The starting design was a 67-residue minibinder modelled against a thioesterase from Pseudomonadota, whose sequence here may represent just one domain.

Target sequence: MNDVVDLTNKDSFRHWTPVTIRFSDQDPLQHVNNIAYAAYFEAARTMFLGGLLNANENVGIDFIQARVLIDFVKEKHYPNIVHVGTRVSKLGTKSITTGYGCFVGDECVATSESVNVFFSTVERKSVTIPDAVRANLEADPMQEHNKSGYSRNH

Starting binder: GPDVLRRVELDLLEVLTGDPEIQAIFDAALQEALEVVDASGPEDRPEAEAAQREILERARREIEALQ

A model of the two together, with the target as the first chain:
């Protein structure tokens, strides 16, 4: 799978990580610091990858973040909350590319991509994507139902 | 694209091995790249991107020295 995805479009995503903006996330001009956006993307990455592993009961598997791209698209004054959408855009042999959009309402303020290498903590080396995980991602790159920490009553 | 104000990119795929010390080098390089972008304005984008390339090359050398 190698999908061309518009990360600035909310319809590209079905997996959402809400992030409450803290006062300390802002610069003196009341714009959210670029560094803060990186933390929001990392929260979304952790939630998405954790949900993926938990859904397949993978033990002894972790991820190496081998590449990060962050595009800052629009400055936004003092939002209370942002939502980060996450999906898979590419499956390699040992890696997946995750794409992200950070939104205030319907407005995209930043996008990101990350290359995540499957790593065995037991063997201490990179491993091929487990067959079940690959099949799951090929069937549902948007992972709507695999949310770490998500309440069943939401 | 035409609407991107700033960009951070760090790609160490060819040298990463998953060793915690190597991951720490990646994380530090990413933090440094973000600080460069935070300190720059739109007209400084080429200089900021050049500084990021230097950060990447330093991180690559540090990783290679550990192997």
């Amino acid at each position: 799978m190698n999908d061309v995805v518009d990360l600035t479009n909310k319809d590209s995503f079905r997996h959402w990580t809400p992030v409450t903006i803290r006062f300390s996330d802002q610069d003196p001009l009341q714009h959210v610091n670029n560094i803060a956006y990186a933390a929001y993307f990392e929260a979304a990455r952790t939630m998405f990858l954790g949900g993926l592993l938990n859904a397949n009961e993978n033990v002894g598997i972790d991820f190496i973040q081998a590449r990060v791209l962050i595009d800052f698209v629009k400055e936004k004054h003092y939002p209370n909350i942002v939502h980060v959408g996450t999906r898979v855009s590419k499956l390699g042999t040992k890696s997946i590319t995750t794409g992200y959009g950070c939104f205030v309402g319907d407005e995209c303020v930043a996008t990101s991509e990350s290359v995540n290498v499957f790593f065995s903590t037991v063997e201490r080396k990179s491993v091929t994507i487990p067959d079940a995980v690959r099949a799951n991602l090929e069937a549902d790159p948007m992972q709507e139902h695999n949310k770490s920490g998500y309440s069943r009553n939401h | 694209g035409p609407d991107v104000l700033r960009r951070v990119e760090l790609d160490l795929l060819e040298v990463l091995t998953g060793d915690p010390e190597i991951q720490a080098i990646f994380d530090a390089a990413l933090q440094e790249a973000l600080e460069v972008v935070d300190a720059s304005g739109p007209e400084d984008r080429p200089e900021a991107e050049a500084a990021q390339r230097e950060i990447l090359e330093r991180a690559r050398r540090e990783i290679e020295a550990l192997q």

The binder laid its strand alongside a target strand, with backbone hydrogen bonds running from binder Leu5 to Leu13 and from target Phe72 back to Ala66. Salt bridges crossed this pairing, linking binder Arg7 to target Asp71, and binder Glu9 and Asp11 to target Arg67. In the loop that followed, binder Leu16 rested against target Ile64 and Ala66. A binder helix then ran back over the site, with Phe26 and Leu30 on target Val68, Leu34 on target Ala38, and Val37 and Asp38 beside target Asn34.

Every binding outcome here was computed from the interface of a predicted structure, and nothing was measured. Each round made a substitution in the best design so far, called the reference, and compared the two.

## Round 1: Gln31→Ile

Gln31, in the binder's helix, only grazed target Ile35. With isoleucine there, the design was predicted to bind worse, and the starting design remained the reference. The new side chain hardly reached Ile35 either, although binder Leu34 picked up contacts with target Ile35 and Phe72. These contacts did not explain the decline.

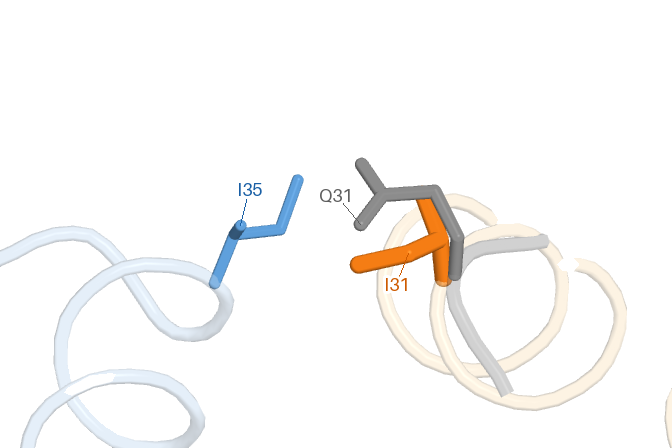
Binder Gln31→Ile near target Ile35, with the old side chain in gray, the new one in orange and the target in blue. Throughout, dashed lines are the polar contacts of just the one model drawn; the discussion ignores those that don't recur across predictions.

## Round 2: Val4→Ile

In the loop leading into the binder's strand, Val4 lay against target Asp71. Computed binding stayed about level with isoleucine, which was not kept. Ile4 met the same aspartate, while binder Leu16 lost touch with target Ile64. The extra carbon apparently found nothing useful to cover.

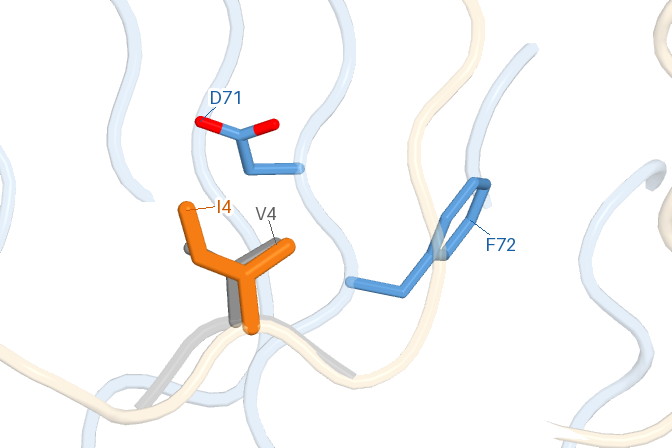
Binder Val4→Ile with target Asp71 and Phe72.

## Round 3: Arg7→Lys

From the binder's strand, Arg7 leaned on target Leu69 and formed a salt bridge with target Asp71. The lysine variant underperformed in silico and was set aside. Lys7 still touched Leu69, but the salt bridge was gone. Positive charge alone seemed insufficient, perhaps because arginine reaches farther and its guanidinium group offers a carboxylate more ways to hydrogen-bond.

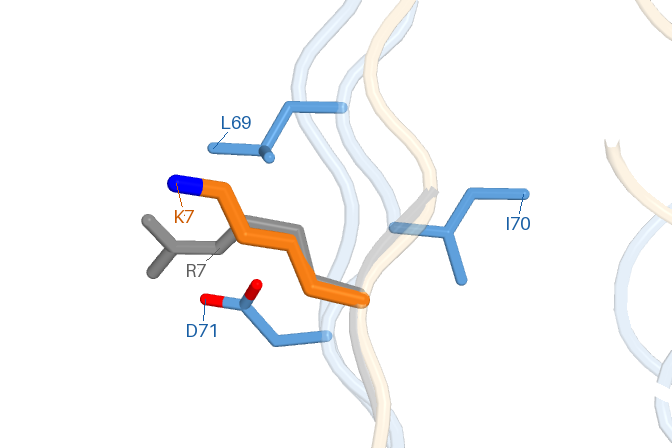
Binder Arg7→Lys beside target Leu69, Ile70 and Asp71.

## Round 4: Leu13→Ser

Just past the binder's strand, Leu13 both nestled against target Ala66 and shared a backbone hydrogen bond with it. Serine made little difference to predicted binding, so leucine stayed. Ser13 gave up the packing but preserved the hydrogen bond, suggesting that the main chain mattered more here than the side chain.

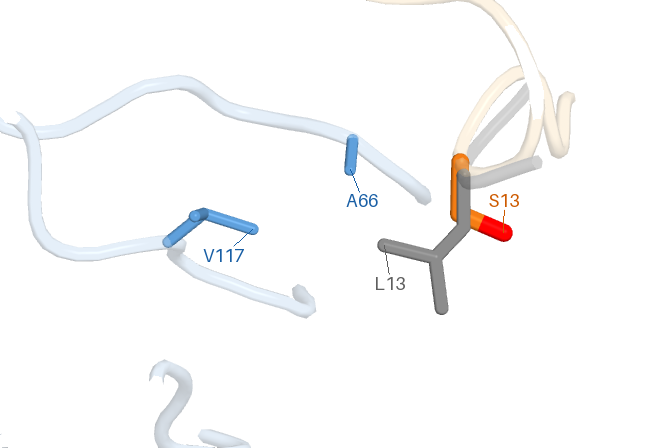
Binder Leu13→Ser with target Ala66 and Val117.

## Round 5: Asp38→Gln

On the binder's helix, Asp38 touched target Asn34 and Ile35 and hydrogen-bonded to both the backbone and the side chain of Asn34. Computed binding went up with glutamine, and this variant became the reference. Gln38 retained those hydrogen bonds and now lay against target Asn33 as well as Ile35. Its greater reach may have helped, as may the removal of a negative charge.

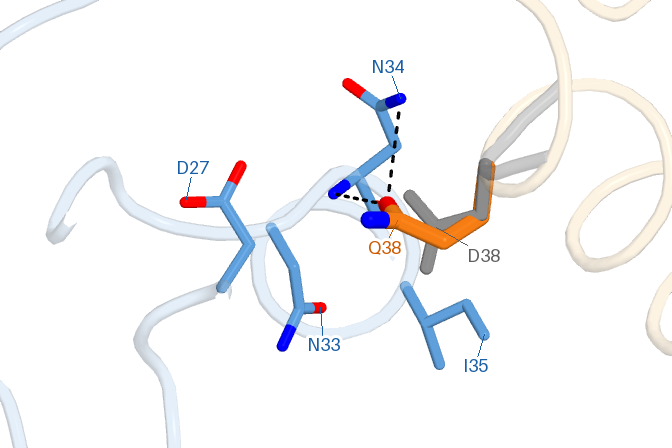
Binder Asp38→Gln among target Asp27, Asn33, Asn34 and Ile35.

## Round 6: Leu16→Lys

The binder's loop residue Leu16 sat against target Ile64 and Ala66. Lysine was predicted to destabilize the complex severely and was rejected. Lys16 found no lasting partner on the target, and the disturbance spread. Binder Leu13 lost its hydrogen bond and packing with Ala66, touching target Arg67 and Val115 instead, while binder Gln23 parted from Ile64. The likely cause was that a charged group, costly to remove from water, could not replace leucine on this nonpolar patch.

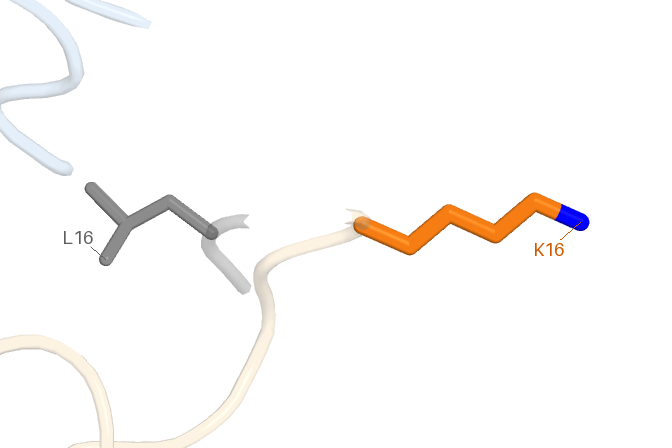
Binder Leu16→Lys, with the old binder laid onto the new pose and no target residue near enough to draw.

## Round 7: Val8→Leu

In the middle of the binder's strand, Val8 made a backbone hydrogen bond with target Ile70. The leucine variant performed about like the reference in silico and was not adopted. That bond persisted. In the binder's helix, Val37 gained contact with target Asn34, while Phe26 drew away from target Arg67 and Leu30 from target Val68. The larger side chain seemed to be accommodated without net benefit.

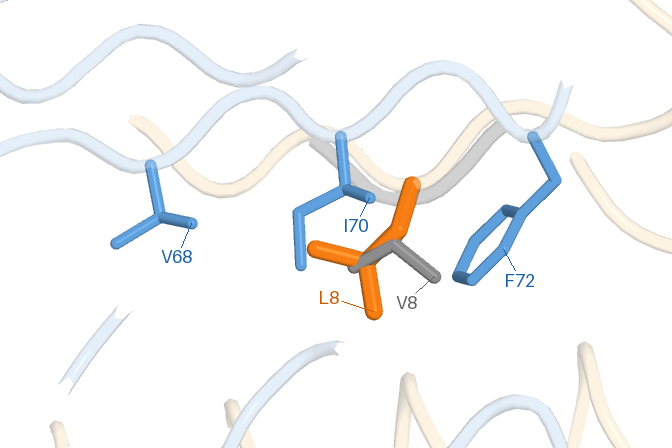
Binder Val8→Leu with target Val68, Ile70 and Phe72.

## Round 8: Arg6→Lys

In the reference, Arg6 of the binder's strand lay against target Phe72, paired with its backbone, and formed a salt bridge with target Glu75. The lysine variant was predicted to bind better and became the reference, carrying Gln38 with it.

Lys6 preserved the interactions with Phe72 but traded the salt bridge for a hydrogen bond to target Asn34. Binder Val37 also came against Asn34, while binder Gln38 lost its bond to that residue's side chain. Lysine may have helped by tying the binder's strand to the target's helix, a link apparently worth more than the interactions it replaced.

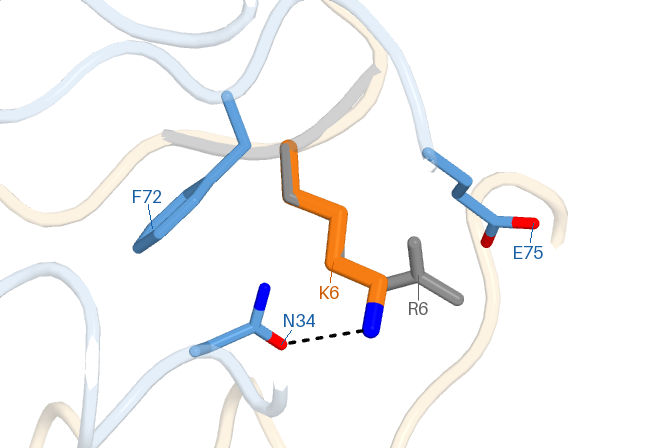
Binder Arg6→Lys with target Asn34, Phe72 and Glu75.

## Round 9: Val4→Ile

This substitution returned in a binder now carrying Lys6 and Gln38, where Val4 still touched target Asp71. Predicted binding was again essentially unchanged, and valine stayed. Ile4 kept the same partner, and binder Phe26 lost contact with target Arg67. The agreement between backgrounds suggested that either branched side chain served here.

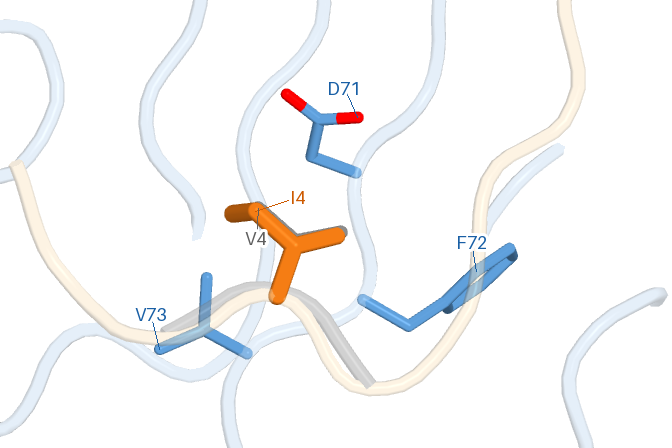
Binder Val4→Ile beside target Asp71, Phe72 and Val73.

## Round 10: Pro2→Arg

Near the binder's amino terminus, Pro2 touched target Thr8 and Val73 in the reference. Arginine left computed binding much as it was and was not carried forward. Arg2 contacted only Val73 and formed no salt bridge. That such different residues performed alike suggested that this position contributed little.

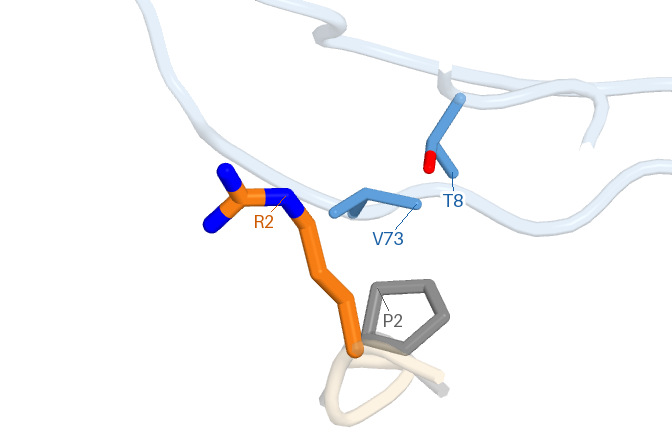
Binder Pro2→Arg with target Thr8 and Val73.

## Round 11: Leu10→Phe

Leu10 belonged to the binder's paired strand, where its backbone hydrogen-bonded to that of target Val68. Computed binding went down sharply with phenylalanine, and the reference stood. The variant could not be placed reliably on the target, so its contacts were unknown. Possibly the rigid aromatic ring did not fit the space that leucine occupied, disturbing either the strand pairing or the binder's own fold.

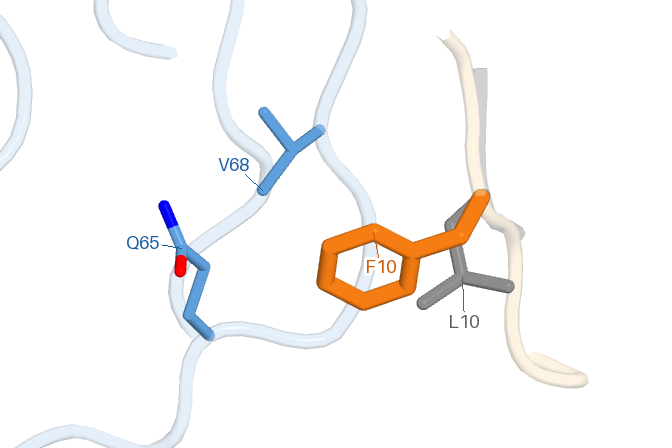
Binder Leu10→Phe with target Gln65 and Val68.

## Round 12: Leu5→Gln

At the start of the binder's strand, Leu5 paired with the backbone of target Phe72 and rested on target Val73 and Lys74. The glutamine variant was predicted to bind about equally well and was not kept. Gln5 maintained the backbone bond and the Val73 contact but no longer met Lys74, and binder Pro2 came away from Val73. A hydrophobic side chain therefore seemed dispensable here.

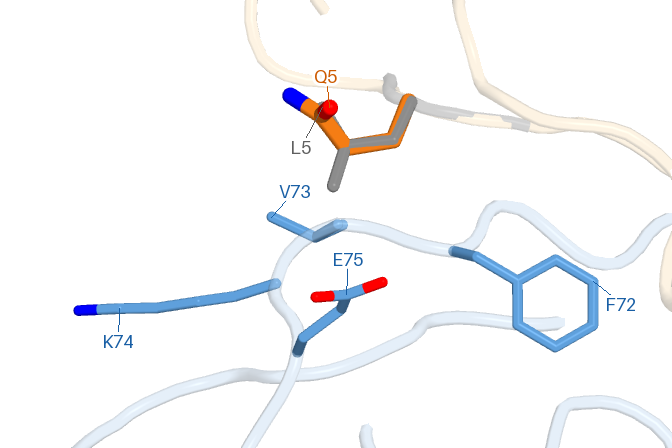
Binder Leu5→Gln alongside target Phe72, Val73, Lys74 and Glu75.

## Round 13: Arg7→Asn

Binder Arg7 still lay across target Leu69 and formed its salt bridge with target Asp71. Asparagine was predicted to destabilize the complex, so arginine was retained. The short, neutral Asn7 touched Asp71 without a salt bridge and missed Leu69, while binder Pro2 lost contact with target Val73. Lysine and asparagine had both forfeited the bridge, making its loss the likeliest shared cause.

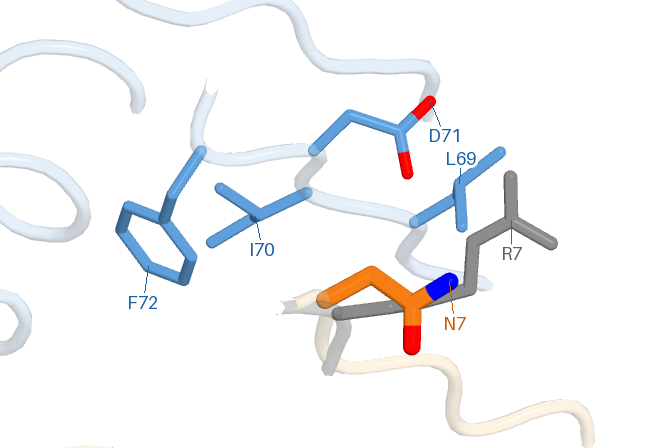
Binder Arg7→Asn with target Leu69, Ile70, Asp71 and Phe72.

## Round 14: Glu9→Ala

Glu9 projected from the same face of the binder's strand as Arg7, forming a salt bridge with target Arg67 and touching target Leu69. The alanine variant underperformed by a wide margin in silico and was discarded. No dependable bound arrangement emerged for it. A methyl group can neither pair with arginine nor cover much of a neighbouring leucine, so the loss of charge, of packing or of both may have been responsible.

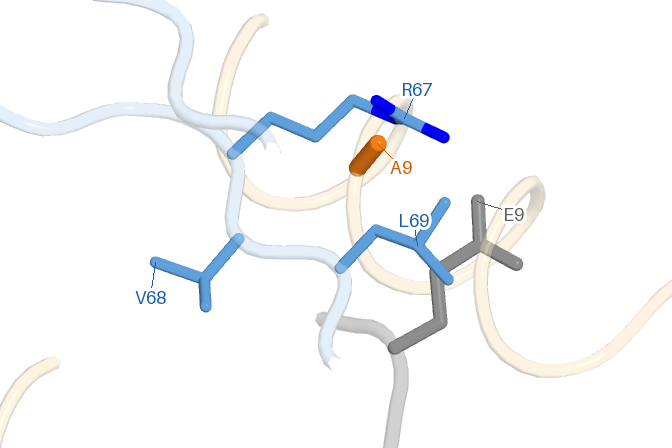
Binder Glu9→Ala, with the variant laid onto the earlier design's pose beside target Arg67, Val68 and Leu69.

## Round 15: Gln38→Ser

In the reference, Gln38 of the binder's helix contacted target Asn33 and Ile35 and hydrogen-bonded to the backbone of target Asn34. Computed binding held roughly steady with serine, and glutamine stayed. Ser38 kept only the Ile35 contact, and binder Val37 separated from Asn34. Since a small neutral residue did about as well, the earlier gain at this position may have owed more to removing aspartate's charge than to glutamine's contacts.

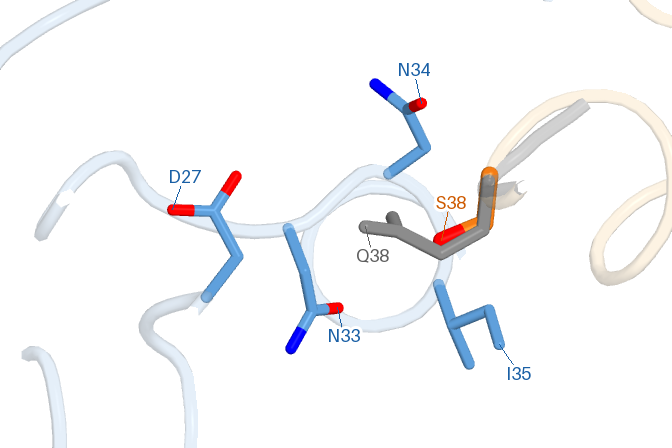
Binder Gln38→Ser among target Asp27, Asn33, Asn34 and Ile35.

## Round 16: Leu12→Ala

Where the binder's strand gave way to a loop, Leu12 shared a backbone hydrogen bond with target Ala66. With alanine the design was predicted to bind worse, and leucine was kept. The hydrogen bond survived, so the target contacts offered no explanation. Leucine may have supported the loop by packing within the binder itself.

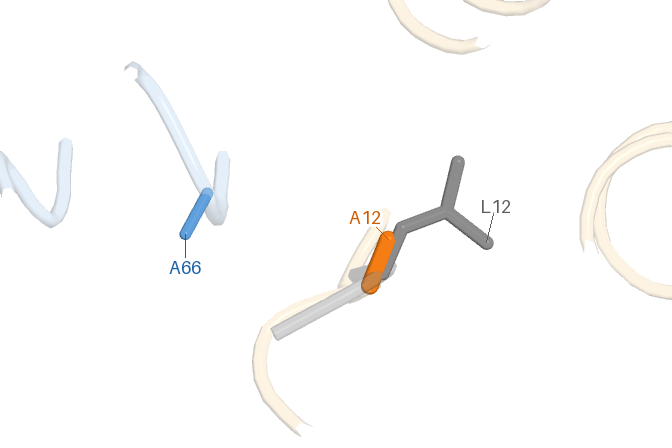
Binder Leu12→Ala beside target Ala66.

## The final design and what the target favored

The best design was the reference established in round 8, Arg6→Lys + Asp38→Gln. It outperformed the starting design in silico, and its interface was predicted with confidence.

Final binder: GPDVLKRVELDLLEVLTGDPEIQAIFDAALQEALEVVQASGPEDRPEAEAAQREILERARREIEALQ

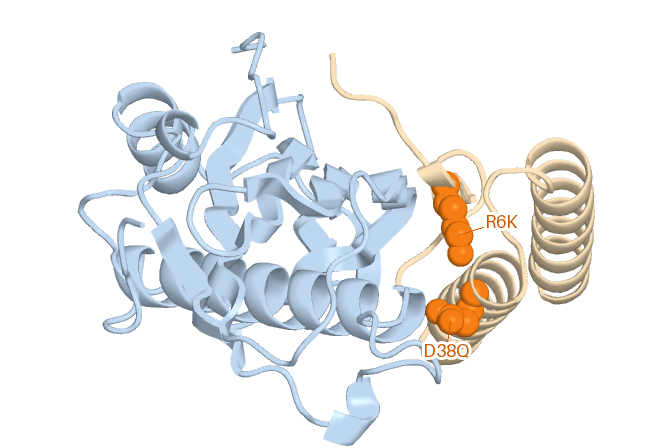
The whole final complex, with the target in pale blue, the binder in pale orange and the substituted side chains Lys6 and Gln38 as orange spheres.

The predictions favored a binder strand paired with the target backbone from Ala66 to Phe72, with complementary charges across it: arginine at binder position 7 facing target Asp71, and glutamate at position 9 facing target Arg67. They also favored a nonpolar side chain, leucine, at binder position 16 against target Ile64 and Ala66. Near target Asn34, they preferred lysine to arginine at binder position 6, and a neutral polar residue, glutamine or serine, at position 38. Binder Asp11, Phe26, Leu30, Leu34 and Val37 also lined the modelled interface, but their preferences went untested.

The substitutions most harmful to computed binding put lysine at binder position 16, an aromatic ring at 10 or alanine at 9. Replacing Arg7, trimming Leu12 or placing isoleucine at 31 carried smaller predicted costs. Binder positions 2, 4, 5, 8 and 13 tolerated the alternatives tried, without predicted gain. Chemical similarity alone was a poor guide, since the same exchange of arginine for lysine raised computed binding at position 6 and lowered it at position 7.